The starting design is a 91-residue minibinder with three helices, modelled against ribosome-binding factor A from Blattabacterium cuenoti.

Starting design: FFEILYSLLMRFPPRQGKRYARALKRVAQQRLREIKASGDGDDDEVAMQLEEFIAFLSMVEAEFEEEAAEEDDDDDDDDDFFARRRRRRRQ

Target: MNVLKKKKLLSILYIEMSQILNEDMRNNYCIQNLKNVIVTLIKIDMSSDINSMKIYIKIYPIFDKKIENFIVLRSNIYRKLLSKNLRYYVKKIPKLYFHVFNN

Folding the sequences together gives this model.
């Protein structure tokens, strides 16, 4: 994958994954106070073989471990949702590993 | 938190950074509208925090918009390169 294509892919990932995660939190997270949080992507690390992708997240305004568990358990759903936009850039969608920072 | 997010957003090219800031802002705005419409209104602290986030993102959007406009304006303002940009103001 060339440098320009990788740069466009990362830009798409930040925007599209943010939308997916925040919509999923809005619609499917059962704890009333925590559905008012905003999921923000702060870093994306793609493995050198492009088989996996580490996505680093901070939660505004308040971190709760339950949010991390919710997102991690649903990673395959997010991978499928991303595939619609990533098919033009990659043949295989990487596995997604989410890390939520407490701050 | 805002410092980390600001650093990230400033790494993007201006158009992509503006788009990401706008995407986050729209999420926060929808959350704020839902809180106000629900009538649970005693979530005032959450509403204040969302308003702070929205204001931060609006500031970032304005910085990216100003930076993009300066690039276009520099082409116009440098000298007589009016052939490159003929309609800067509305009619």
């Amino acid at each position: 994958m060339n440098v320009l294509k990788k740069k466009k892919l990362l830009s798409i990932l930040y925007i599209e994954m943010s939308q997916i995660l925040n919509e999923d939190m809005r619609n499917n997270y059962c704890i009333q106070n925590l559905k008012n949080v905003i999921v923000t992507l702060i870093k994306i690390d793609m493995s050198s073989d492009i088989n996996s992708m580490k996505i680093y997240i901070k939660i505004y305004p308040i971190f709760d471990k339950k949010i991390e568990n919710f997102i991690v358990l649903r990673s395959n759903i997010y991978r499928k949702l991303l595939s619609k936009n990533l098919r033009y850039y990659v043949k295989k969608i990487p596995k997604l590993y989410f890390h939520v920072f407490n701050n | 938190f805002f410092e980390i997010l600001y650093s990230l957003l400033m790494r993007f090219p201006p158009r992509q950074g503006k788009r990401y800031a706008r995407a986050l802002k729209r999420v926060a705005q929808q959350r704020l509208r839902e809180i106000k419409a629900s009538g649970d209104g005693d979530d005032d602290e959450v509403a204040m925090q969302l308003e702070e986030f929205i204001a931060f993102l609006s500031m970032v959007e304005a910085e990216f918009e100003e930076e993009a406009a300066e690039e276009d304006d520099d082409d116009d303002d440098d000298d007589d390169f009016f052939a490159r940009r003929r309609r800067r103001r509305r009619q």

The binder's first helix lies against target strand residues Thr40, Ile42 and Tyr60. Its second runs from target Ser11 past Tyr14 and Ile15 to Arg26, and its third meets target Ile38 and Tyr60. All structures are computed, and every effect comes from comparing predicted interfaces, with nothing measured. Below, residues belong to the binder unless marked as the target's, and the starting design is the first working design.

What do Gln30→Arg and Arg31→Glu do together? In the second helix, Gln30 rests on target Arg26, while Arg31 lies near that like charge and hydrogen-bonds to the backbone of target Asn22 and Lys35.

Result: Predicted affinity falls sharply. The candidate cannot be placed reliably on the target, so contacts offer no explanation, and neither mutation can be blamed alone.

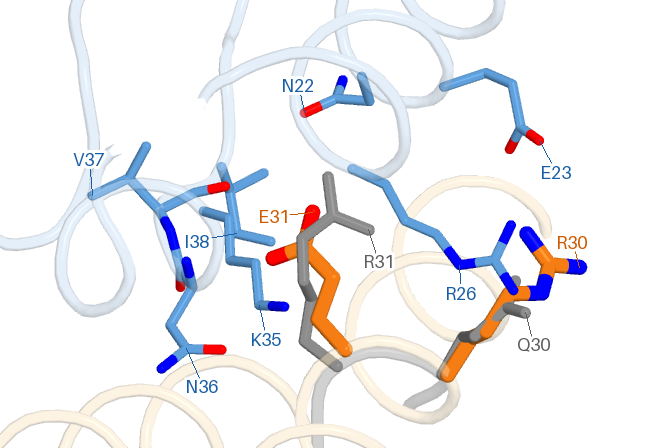
Arg31→Glu and Gln30→Arg are overlaid on the earlier pose near target Asn22, Arg26 and Asn36, with old side chains gray, new ones orange and target residues blue. Here and below, any dashes link polar atoms that lie close in one sampled model; a bond that most other predictions lack is treated as absent in the text.

How does Ile4→Glu fare? Ile4, in the first helix, only grazes target Ile42 and Lys58.

Result: The modelled interaction is about as strong as before, and the working design stays. Glu4 forms a salt bridge with target Lys58, perhaps too exposed to water to add much.

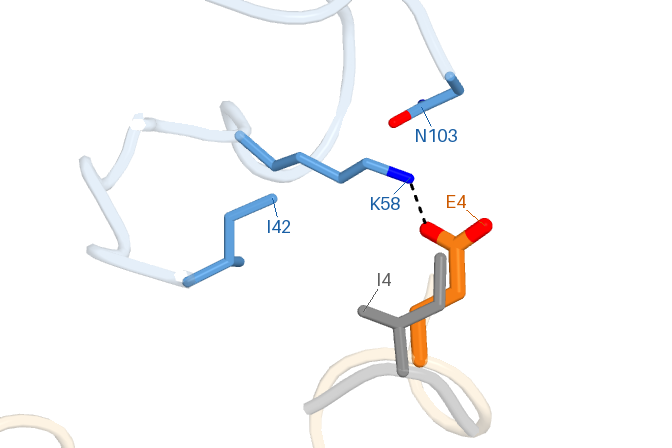
Ile4→Glu is shown beside target Ile42 and Lys58.

What follows from Arg31→Asp with Glu34→Asp? Arg31 bonds to the target backbone, and Glu34, a helical turn along, makes a salt bridge with target Arg26.

Result: The modelled interaction gets much weaker, and no dependable pose emerges. Aspartate's side chain cannot donate arginine's hydrogen bonds, but the two mutations are not separated here.

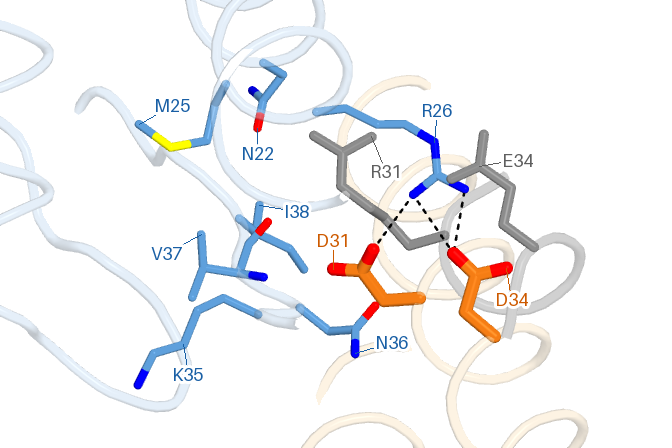
Arg31→Asp and Glu34→Asp appear with target Asn22, Arg26 and Lys35.

What happens with Leu8→Ala and Gln30→Arg? Leu8, in the first helix, lies against target Tyr14 and Ile42, and Gln30 touches target Arg26.

Result: Predicted affinity holds roughly level, and neither mutation is kept. Ala8 retains only target Ile42, while Arg30 pairs with target Glu23 but sits beside the positive target Arg26. Gains and losses may cancel.

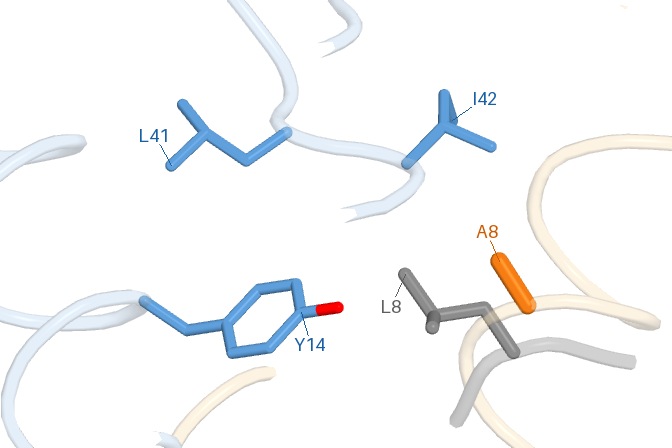
Leu8→Ala is shown with target Tyr14, Leu41 and Ile42.

How does the design respond to Phe1→Gln and Leu24→Asp? Phe1, at the chain's tip, covers target Thr40, Lys58 and Tyr60. Leu24, in the second helix, lightly brushes target Ser18, Ile38, Val39 and Thr40.

Result: There is a large fall in predicted affinity, and the binder's placement is uncertain. Removing an aromatic ring could be costly, as could putting a charge near the nonpolar target Ile38.

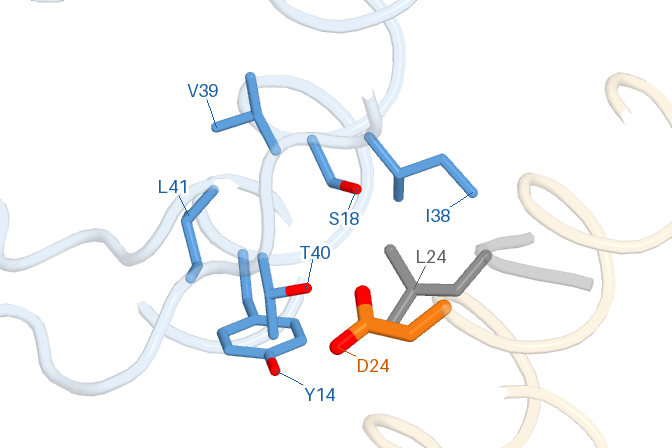
Leu24→Asp is drawn among target Ser18, Ile38, Val39 and Thr40.

What comes of Phe1→Tyr, Gln16→Asn, Tyr20→His and Ala23→Ile? Phe1 sits on the target's strands. In the second helix, Gln16 touches target Ser11, Ala23 grazes target Gln19, and Tyr20 lies on target Tyr14 and Ile15 while hydrogen-bonding to the backbone of target Leu41.

Result: Predicted affinity falls, with no trustworthy pose to inspect. The shorter histidine may miss Tyr20's backbone bond, though any of the four mutations could contribute.

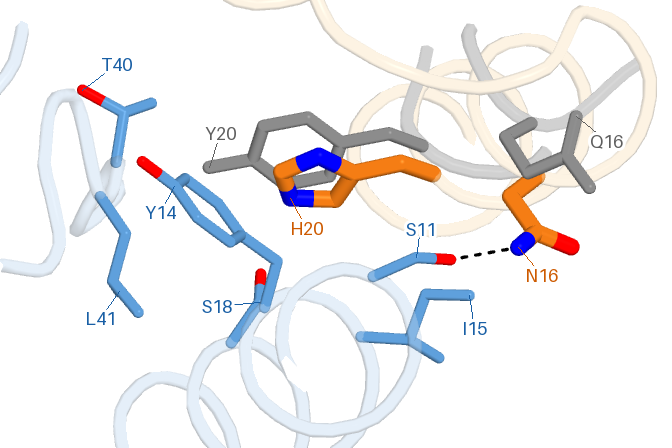
Tyr20→His and Gln16→Asn appear near target Ser11, Tyr14, Ile15 and Leu41.

What does Phe12→Leu do? Phe12, in the loop after the first helix, leans on target Tyr14.

Result: Little changes in predicted affinity, so the working design stands. Leu12 still meets target Tyr14, suggesting that this contact does not require an aromatic ring.

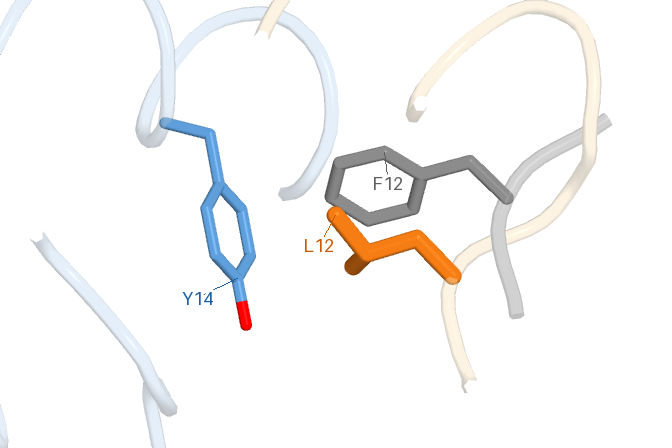
Phe12→Leu is shown against target Tyr14.

How do Ile4→Glu, Phe12→Leu, Glu34→Asp and Phe81→Tyr fare together? Ile4 skims target Ile42 and Lys58, Phe12 touches target Tyr14, and Glu34 pairs with target Arg26. Phe81, in the third helix, has no consistent target contact.

Result: The modelled interaction gets stronger, and all four mutations enter the working design. Tyr81 settles against target Ile12, Glu16 and Tyr89, hydrogen-bonding to target Glu16 and the backbone of target Asn85. Nearby, Phe82 reaches target Ile15, and Arg85 bonds to target Glu16 and Gln19. Glu4 pairs with target Lys58, while Leu12 and Asp34 keep the old partners. Since Glu4 and Leu12 were each neutral alone, the new hydroxyl anchoring the third helix is a plausible cause, but no candidate isolates it.

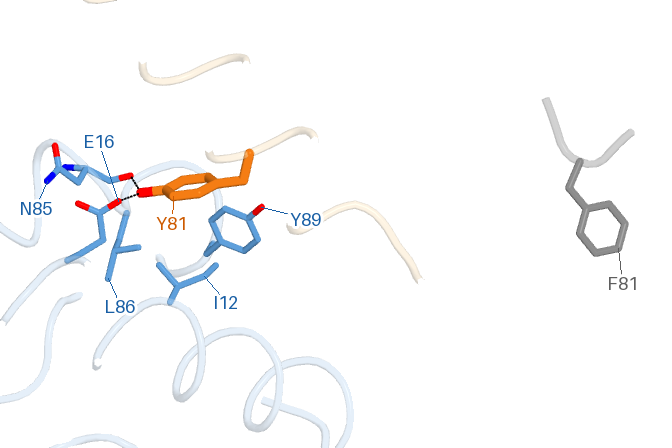
Phe81→Tyr is shown with target Ile12, Glu16, Asn85 and Tyr89, the old binder overlaid on the new pose.

What is the effect of Phe1→Ile, Gln16→Arg, Gln30→Tyr and Arg85→Ser? Phe1 covers the target's strands, Gln16 touches target Ser11, and Gln30 meets target Arg26. Arg85 has a salt bridge to target Glu16 and a hydrogen bond to target Gln19.

Result: Predicted affinity is essentially unchanged, and the candidate is set aside. Ile1 keeps Phe1's partners, and Arg16 stays on target Ser11, near the positive target Lys8. Tyr30 and Ser85 have no lasting contact, so the lost interactions may be dispensable or offset elsewhere.

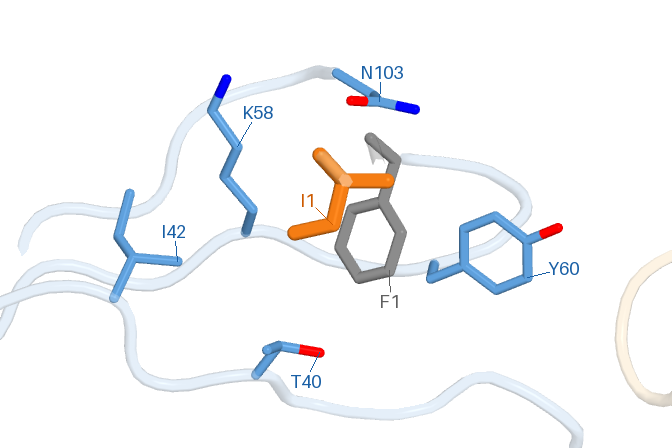
Phe1→Ile appears with target Thr40, Lys58 and Tyr60.

What happens with Gln16→His and Arg31→Glu? Gln16 rests on target Ser11. Arg31 now touches target Arg26 and Asn36 and bonds to the backbone of target Asn22 and Val37.

Result: Predicted affinity rises, and both mutations are carried forward. His16 hydrogen-bonds to target Ser11 and reaches target Ile15. Glu31 hydrogen-bonds to target Asn36 and may relieve repulsion from target Arg26. The same glutamate fared badly alongside Arg30 in the starting design, so its value may depend on its surroundings, or His16 may supply the gain.

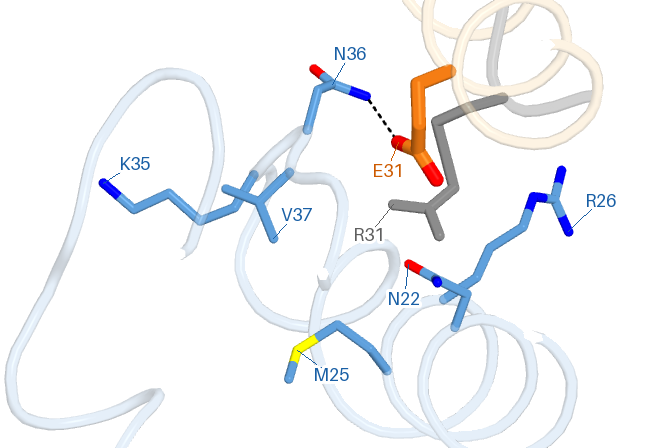
Arg31→Glu is drawn near target Asn22, Arg26 and Asn36.

Where do Gln49→Leu and Arg85→Tyr lead? In the third helix, Gln49 lies on target Tyr60 and Pro61, with a backbone hydrogen bond to that tyrosine, and Arg85 engages target Glu16 and Gln19.

Result: The modelled interaction stays about level, and neither is adopted. Leu49 preserves the packing and the backbone bond, which needs no particular side chain. Tyr85 makes no stable contact, again suggesting that Arg85's salt bridge is optional.

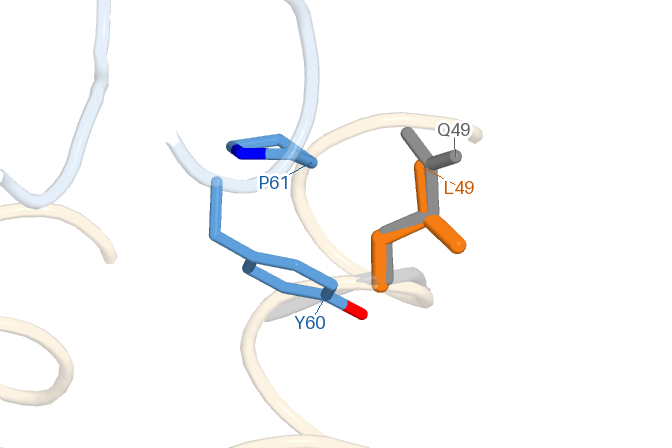
Gln49→Leu is shown beside target Tyr60 and Pro61.

What do Phe1→Tyr, Glu4→Gln, Leu12→Met and Ala23→Pro bring? Phe1 lies on the target's strands, Glu4 pairs with target Lys58, Leu12 touches target Ser11 and Tyr14, and Ala23 scarcely reaches target Gln19.

Result: Predicted affinity drops steeply, and no reliable arrangement is found. Proline may disrupt the second helix, and glutamine cannot form a salt bridge, but the individual effects are unknown.

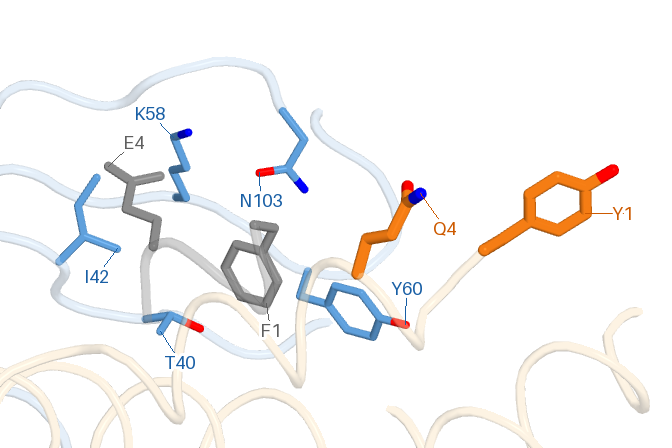
Phe1→Tyr and Glu4→Gln are overlaid on the earlier pose near target Thr40, Ile42, Lys58 and Tyr60.

How does Ala28→Val fare? Ala28, in the second helix, sits against target Ile38.

Result: The modelled interaction becomes far weaker. Val28 still touches target Ile38, but Glu31 loses its hydrogen bond to target Asn36, and some packing by Glu4 and Leu12 disappears. The branched side chain probably lacks room and shifts the binder.

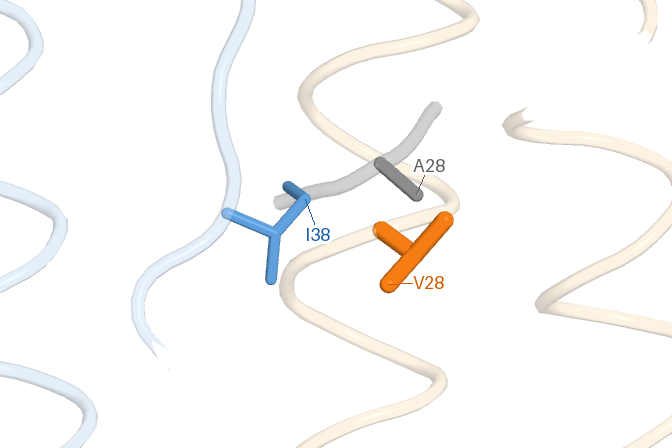
Ala28→Val is shown against target Ile38.

What does Gln30→Arg do alone? Gln30 still rests on target Arg26.

Result: Predicted affinity hardly moves, so Gln30 stays. Salt bridges appear between Arg30 and target Glu23 and between Glu31 and target Arg26, but repulsion between the two arginines may offset them.

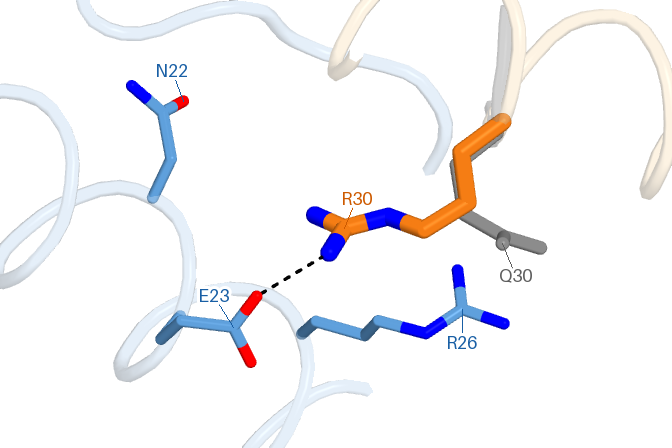
Gln30→Arg appears with target Asn22, Glu23 and Arg26.

What follows from Leu50→Phe? Leu50, in the third helix, contacts target Ile38.

Result: Predicted affinity falls a long way. Phe50 touches target Asn36 and Pro61 as well as Ile38, yet Leu5 leaves target Thr40, Ala28 leaves target Ile38, and His16 loses its hydrogen bond. The larger ring may wedge the surfaces apart.

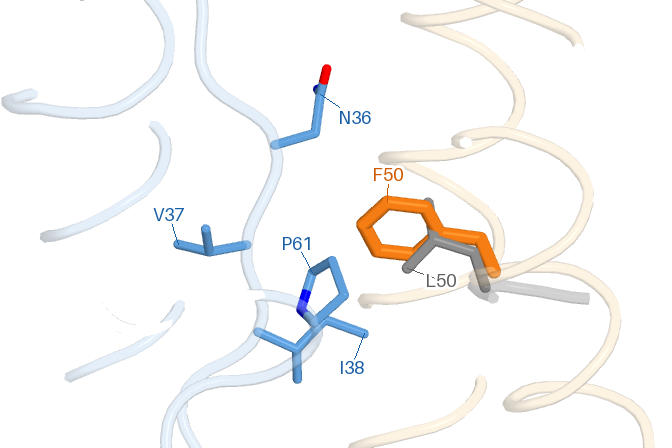
Leu50→Phe is drawn with target Asn36, Ile38 and Pro61.

How does the design respond to Ala23→Val? Ala23 makes only glancing contact with target Gln19.

Result: The modelled interaction strengthens, and Val23 joins the working design. It rests against target Gln19 with other contacts unchanged, so it probably fills spare room. Isoleucine and proline here came with other mutations, leaving the size limit unclear.

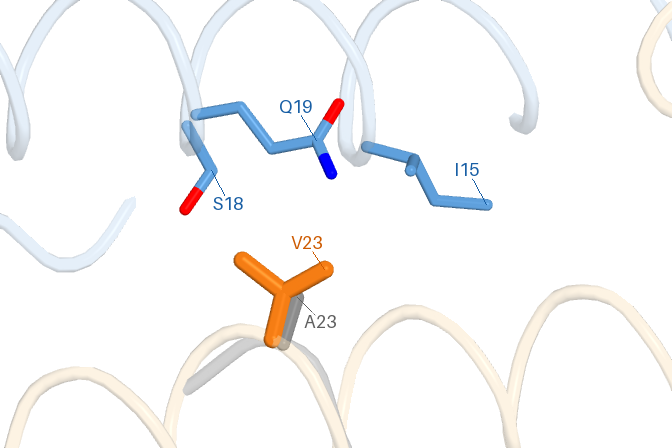
Ala23→Val is shown near target Ile15, Ser18 and Gln19.

What comes of Leu8→Gln, Leu12→Tyr, Pro13→Ile and His16→Arg? Leu8 touches target Tyr14 and Ile42, and Leu12 meets target Ser11 and Tyr14. The loop's Pro13 also meets target Ser11, to which His16 hydrogen-bonds.

Result: A much weaker modelled interaction leaves the working design as it is. Gln8 loses target Tyr14 and Tyr12 only skims it, although Ile13 now reaches it. Arg16 lacks the hydrogen bond, and Tyr81 loses its bond to target Glu16. Disturbed nonpolar packing around the loop is a likely cause, though no single mutation can be blamed.

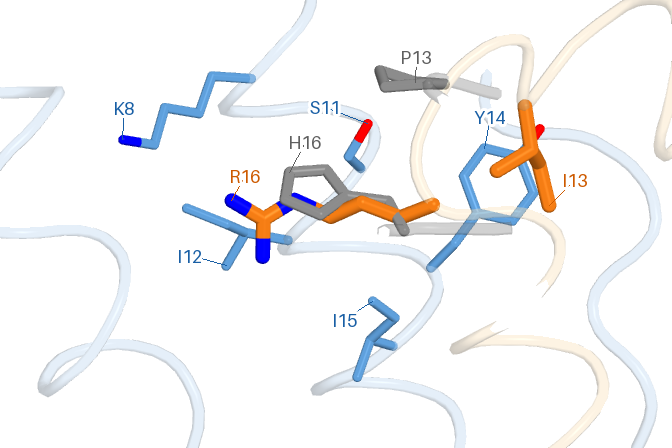
His16→Arg and Pro13→Ile appear with target Ser11, Tyr14 and Ile15.

The best design overall carries Ile4→Glu, Phe12→Leu, Gln16→His, Ala23→Val, Arg31→Glu, Glu34→Asp and Phe81→Tyr. Its predicted affinity is far above the starting design's, and its interface is modelled with confidence.

Final design: FFEELYSLLMRLPPRHGKRYARVLKRVAQQELRDIKASGDGDDDEVAMQLEEFIAFLSMVEAEFEEEAAEEDDDDDDDDDYFARRRRRRRQ

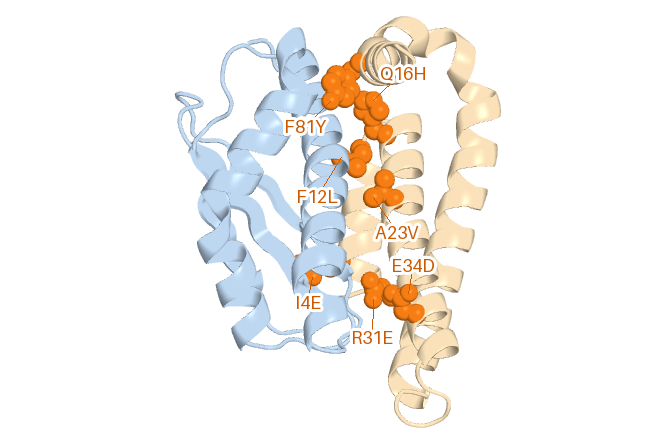
The whole final complex shows the target in pale blue and the binder in pale orange, with side chains that differ from the start as orange spheres.

The predictions favor a binder that covers the target's strands and Tyr14 with nonpolar side chains: phenylalanine or isoleucine at position 1, leucine or phenylalanine at 12, and Phe2, Leu5 and Phe53. Tyr20 adds both packing and a hydrogen bond to the target backbone. Around target Ile38 they favor a small Ala28 and a moderate Leu50, whereas position 23 benefits from valine against target Gln19.

The favored polar groups, adopted only in combinations, are His16 at target Ser11, Glu31 at target Asn36 and Tyr81 at target Glu16 and Asn85. Acids at positions 4 and 34 complement target Lys58 and Arg26, though an added salt bridge alone changes predicted affinity little. Positions 30, 49 and 85 appear tolerant. The clearest thing to avoid is extra bulk at 28 or 50. With less certainty, the predictions also argue against a charge at 24, proline in the second helix, and reworking positions 8 to 16 all at once.